Side-chain swaps in a minibinder against a DUF4286 protein

A phenylalanine on a β-strand is the most distinctive residue of this binding site, which lies on a DUF4286 domain-containing protein from Bacteroidota. An 86-residue minibinder against it was varied in rounds, each making one swap in the template, meaning the best design so far. All structures and binding effects described here are model predictions, and experiments might show something different.

Target sequence: MVVYNVTISLDVSVAEDWLTWMRETHIPDVMATGHFRDSKICRVHGEEEGGVTYAIMYTAISQEDLDTYQEKHSPRLQQEHTEKFQGKFASFRTLLSVLQEFK

Starting binder: NIVRRDGLVLVVRQERDGDNTWITLDASYRDARGRVSQAEISEVLNREDPDETPMLLRQAVRAFLAQADAPDAAEFRLTLAELGLQ

A model of the two together, with the target as the first chain:
């Protein structure tokens, strides 16, 4: 399994609206593509200068599922995010291989 | 432009996508053990508040460095000039 992690810093002025939209619309739309087993959104602790940083971790069912998501769905879903929040966020993506899960 | 800091290299790019201008940092960090972490860190340029862009990119780079277990990640600084925006 691969974790598709999106780390994003939001201007504080939009962070509440962004989180509401993420919870109610964007994350559900990503999950509805069927390529991810689960997801988690976390606030990243640290010193902040007017932005708030979050990590959204999507557990892809397989590398093939993630590749399909990136090809078929990600462009539209990223465009929707950008249209709402352009100029108010900076982001990057990392991929993590799941070696083992502990209960 | 290229920004270099103690194991970190950022290659700064501007890219147009429709009416948007993206500022992208191709980030590479090499730790003391020789492990390399890489990311593309990006934001749409905010022409109405140009100080917004370096602030948000700076915070995202600090998060990248922290995830890569870089020492002093919170002390990273980035200016408009280093982004090519002055």

At the start, the binder's A39, I41, A63, F64 and Q67 surrounded that phenylalanine, target F92. The binder's fourth strand met the target backbone at S91, its third strand reached target T82 and Q86, and its first helix lay against the target's strands and the loop around E49.

1. R58L, in the binder's first helix, ranked worse than the starting design. The arginine had formed a salt bridge with target E49, and with leucine the binder could not be placed reliably. A shorter, uncharged side chain probably had little to offer this acidic loop.

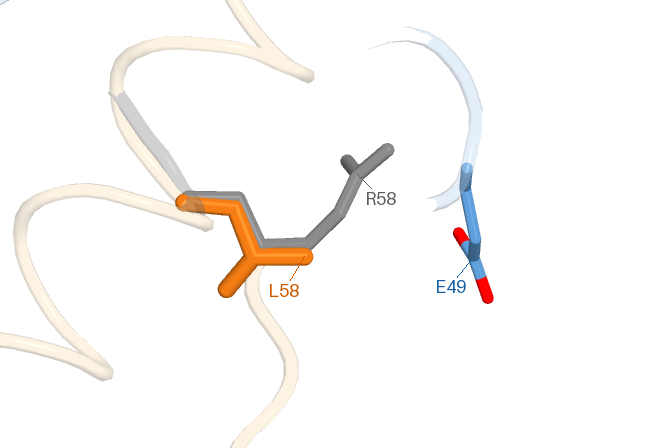
R58L beside target E49, with the old side chain in gray, the new one in orange and the target in blue. The close-ups each come from a single predicted structure, whose polar contacts are dashed; the description keeps to bonds found in a majority of the models.

2. With N20Y, on the third strand, predicted binding was far weaker. The asparagine had made a hydrogen bond to target Q86, while the tyrosine variant gave no trustworthy complex. Trading a compact amide for a bulky ring may have cost that bond.

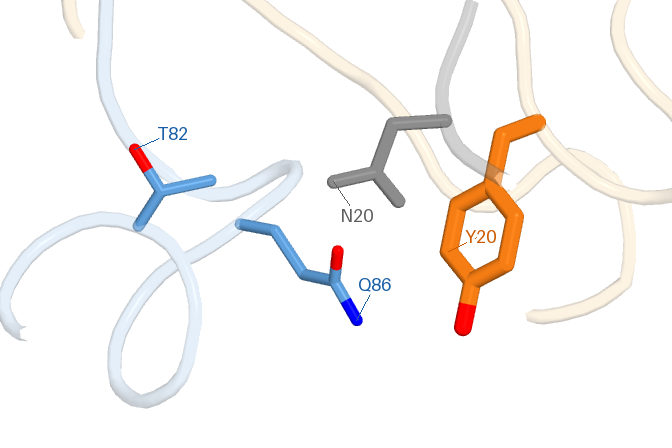
N20Y, overlaid on the template's pose, near target T82 and Q86.

3. A60L, in the first helix, scored far below the template. The alanine had rested against target A90, and the leucine variant's position on the target was uncertain. Alanines in contact let two backbones approach closely, so there was probably no room for leucine.

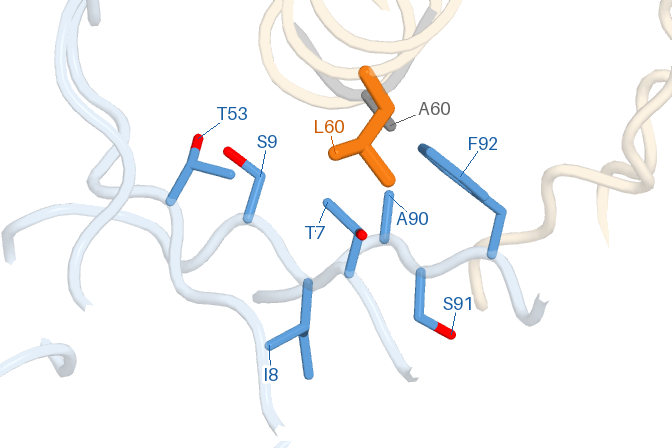
A60L among target T7, S9, T53, A90 and F92.

4. The helix swap F64V was far inferior by the score. Binder F64 had leaned on target F92, and no dependable binding mode emerged with valine. Valine is also hydrophobic, but it presumably lacked the reach and broad surface of an aromatic ring.

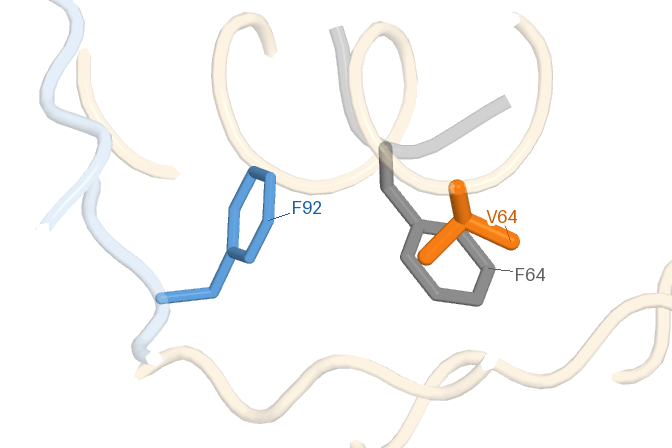
F64V, superimposed on the template's pose, with target F92.

5. On the fourth strand, A39G was predicted to be strongly deleterious. The alanine had touched target F92, and the glycine variant could not be docked with confidence. Glycine removes the methyl group and makes a strand more flexible, and either effect could have mattered.

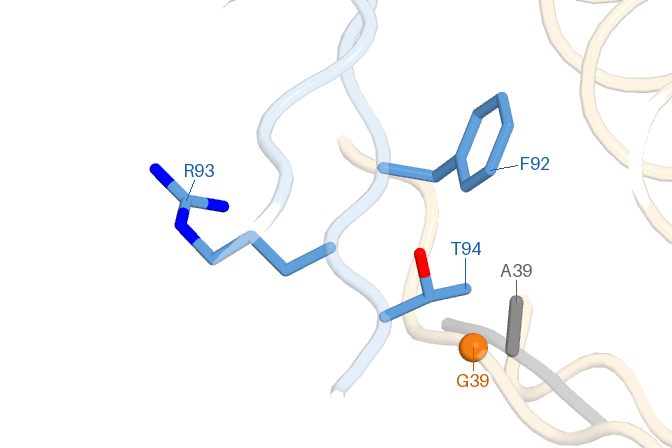
A39G opposite target F92, R93 and T94.

6. A39E, at the same position, ranked far worse than the template. Alanine's contact with target F92 again gave way to an unreliable complex. Glutamate would bring bulk and charge up against a nonpolar ring, and together with the glycine result this suggested a need for a small hydrophobic side chain.

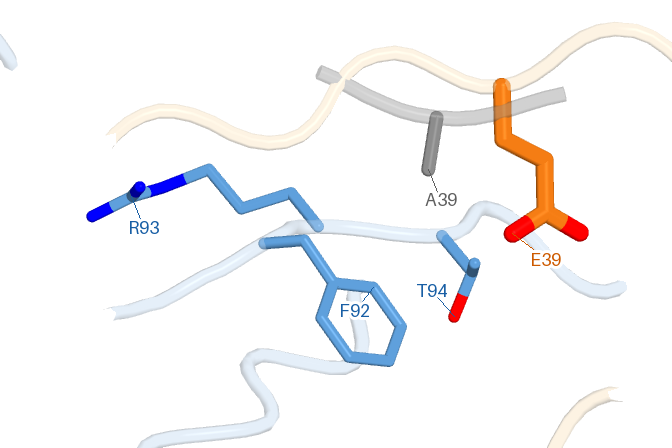
A39E, laid over the template's pose, with target F92, R93 and T94.

7. V44P, also on the fourth strand, scored about level with the template. Proline kept valine's contact with target Q86 and added target F89, which binder W22 now reached as well. The extra packing brought no clear predicted benefit, and the starting design remained the template.

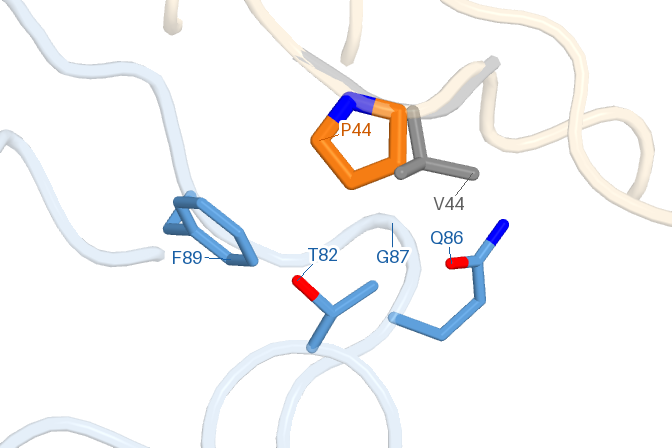
V44P near target T82, Q86, G87 and F89.

8. Predicted binding was far stronger with Q59N, in the first helix. Glutamine had lain against target G51 and hydrogen-bonded to its backbone, whereas asparagine touched target E48. Binder R58 gained packing and a backbone hydrogen bond with target E49, and binder L56 exchanged target S9 for D11. The shorter amide may have let the helix settle more favorably against the loop. Q59N was carried forward.

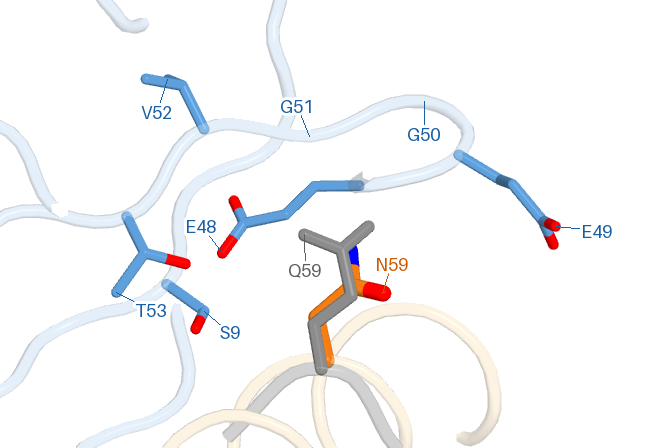
Q59N with target S9 and the stretch from E48 to T53.

9. T24I, on the third strand, scored above the new template. Neither threonine nor isoleucine made a lasting contact with the target, so the contacts did not explain the gain. Isoleucine suits strands and might have improved the binder's internal packing. The template now carried T24I/Q59N.

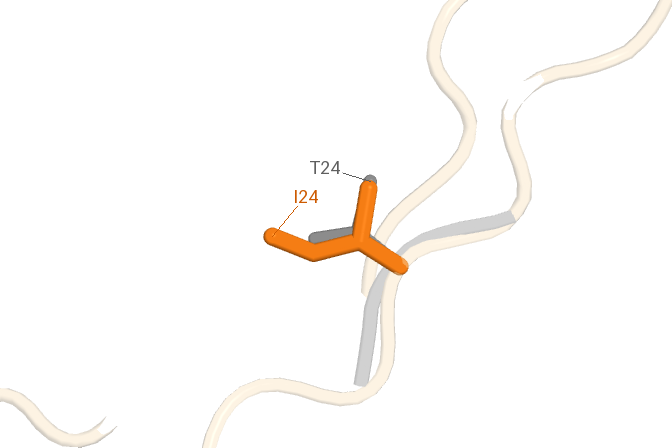
T24I, with no target residue near enough to be shown.

10. N20Y, tried on this updated template, ranked worse. Tyrosine lay against target T82 and Q86 but lacked asparagine's hydrogen bond to Q86. Elsewhere, binder R58 lost both its salt bridge and its backbone hydrogen bond with target E49. The added packing apparently did not repay these polar losses.

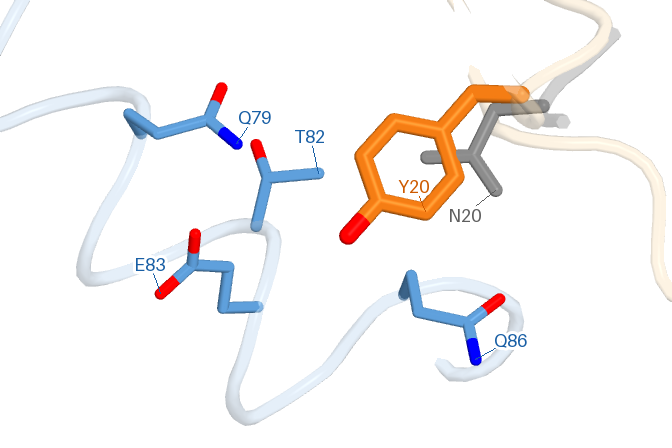
N20Y alongside target Q79, T82, E83 and Q86.

11. The fourth-strand swap E43W scored far below the template. Tryptophan kept glutamate's contacts with target F89 and A90, added target G87 and hydrogen-bonded to the F89 backbone. However, binder N46 lost its hydrogen bond to the G87 backbone, which suggested that the large ring crowded this part of the interface.

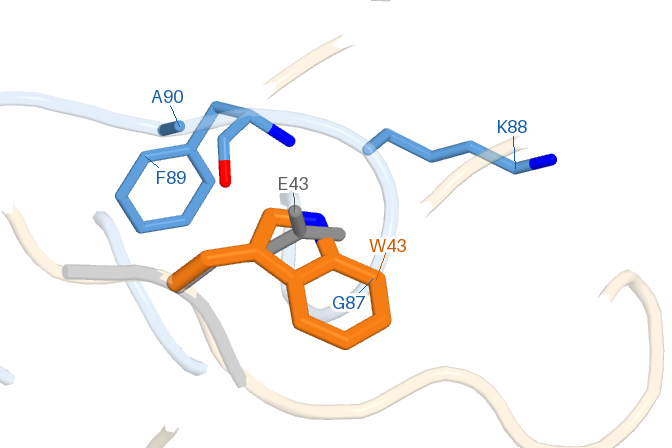
E43W beside target G87, K88, F89 and A90.

12. N20D was predicted to be deleterious. Where asparagine had hydrogen-bonded to target Q86, aspartate only grazed target T82 and Q86. The two are similar in size, but aspartate is charged and lacks the amide's hydrogen-bond donor. As tyrosine had also ranked lower, the small neutral amide seemed the best fit of those tried.

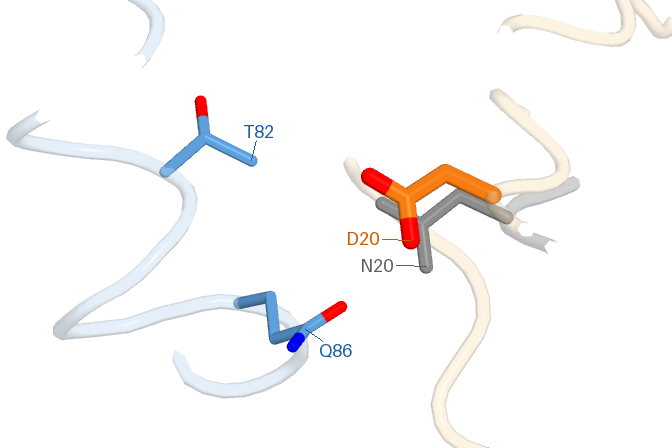
N20D facing target T82 and Q86.

13. With S42E, on the fourth strand, predicted binding became much weaker. The serine's backbone had hydrogen-bonded to that of target S91, and the variant yielded no convincing arrangement on the target. Glutamate has the same backbone groups, so that contact alone did not explain the drop, though its length or charge may have hindered strand pairing.

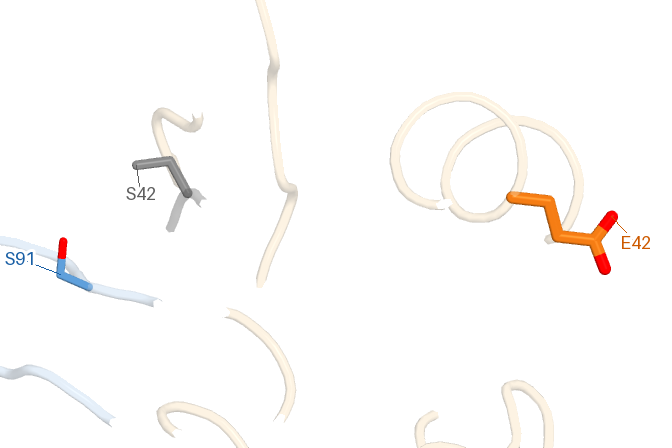
S42E, overlaid on the template's pose, next to target S91.

14. E43D was predicted to be neutral. The shorter acid stayed against target A90 and let go of target F89, while binder L57 gained a contact with A90. These small shifts may have offset each other, and the swap was not kept.

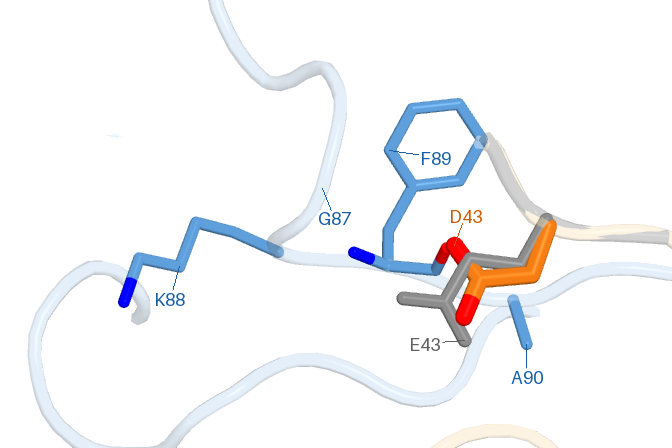
E43D with target G87, K88, F89 and A90.

15. L56F, in the first helix, ranked far worse. Leucine had nestled among target L10, D11, K88 and F89, and phenylalanine kept all but F89. Binder L57 gained target A90, but the hydrogen bonds from binder N20 to target Q86 and from binder N46 to target G87 disappeared, as did the packing of binder E52 against target D11. The rigid ring probably shifted the binder out of its fit.

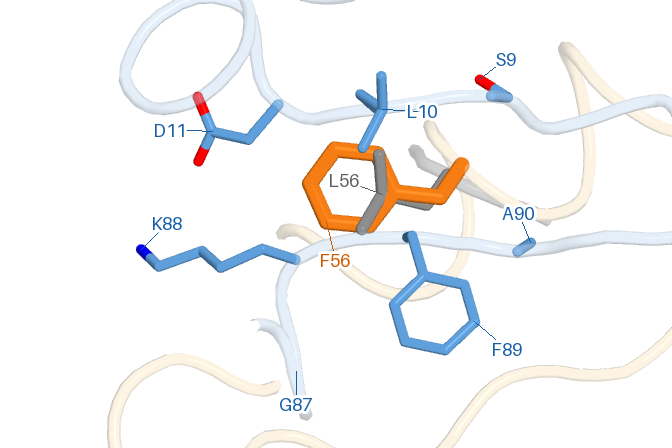
L56F amid target S9 to D11 and G87 to A90.

16. L56A was far inferior to the template by the score. Of leucine's partners, alanine retained only target F89. Binder M55 and L57 picked up target D11 and A90, respectively, but binder N20 lost its bond to Q86 and binder E52 no longer rested on D11. With both a larger and a smaller residue ranking so low, this spot appeared to select for leucine's size and shape.

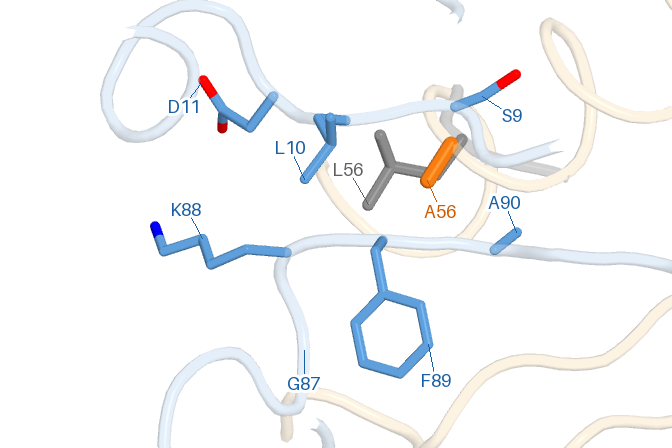
L56A near target L10, D11, K88 and F89.

17. F64S scored far below the template. The ring contact with target F92 was removed, and the modelled placement of the binder became uncertain. Polar serine and nonpolar valine had now both fared badly here, pointing to loss of the large aromatic side chain as the likely cause.

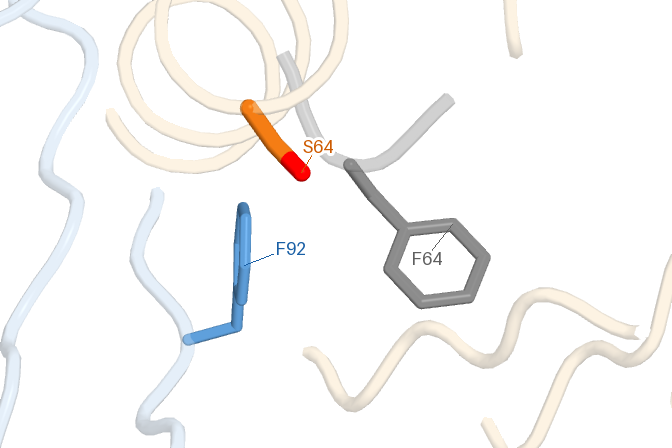
F64S, superimposed on the template's pose, beside target F92.

18. E43T was predicted to be beneficial. Threonine kept the contact with target A90 and replaced glutamate's packing against target F89 with a hydrogen bond to its backbone, while binder M55 gained target D11. Tryptophan had bonded to that backbone too, so the advantage probably lay in doing so with a compact, strand-favoring residue that left binder N46 undisturbed. The swap was kept.

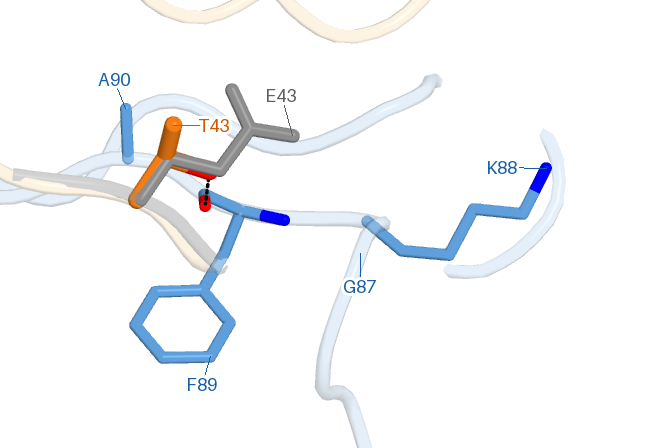
E43T opposite target G87, K88, F89 and A90.

The best design overall carried T24I/E43T/Q59N and ranked far better than the start, with a confidently predicted interface.

Final binder: NIVRRDGLVLVVRQERDGDNTWIILDASYRDARGRVSQAEISTVLNREDPDETPMLLRNAVRAFLAQADAPDAAEFRLTLAELGLQ

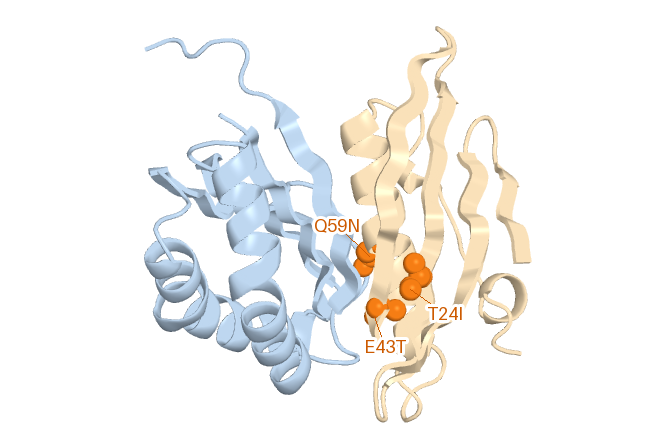
The whole final complex, with the target in pale blue, the binder in pale orange and the side chains of T24I/E43T/Q59N as orange spheres.

For this target, the predictions favor closely sized hydrophobic side chains at the center of the interface. On the binder, that means alanine at 39 and phenylalanine at 64 against target F92, alanine at 60 against target A90, and leucine at 56 among target L10, D11, K88 and F89. Binder I41, A63 and Q67 also surround F92, but were not varied.

Around this center, the predictions favor mostly compact polar residues: binder N20 for target Q86, S42 paired with the target backbone at S91, and T43 and N46 bonded to the backbone of target F89 and G87. Beside the target's acidic loop they prefer arginine at 58, which in the final complex bonded to the E49 backbone, and asparagine at 59. Neither N59 nor the favored I24 had a steady target contact in that complex, so their benefits may be indirect.

The swaps to avoid are those that add bulk at 20, 43, 56 or 60, shrink 39, 56 or 64, put an acid at 20, 39 or 42, or replace the arginine at 58 with leucine. Extra contacts alone did not improve predicted binding, and a side chain's fit to its space appeared to matter more.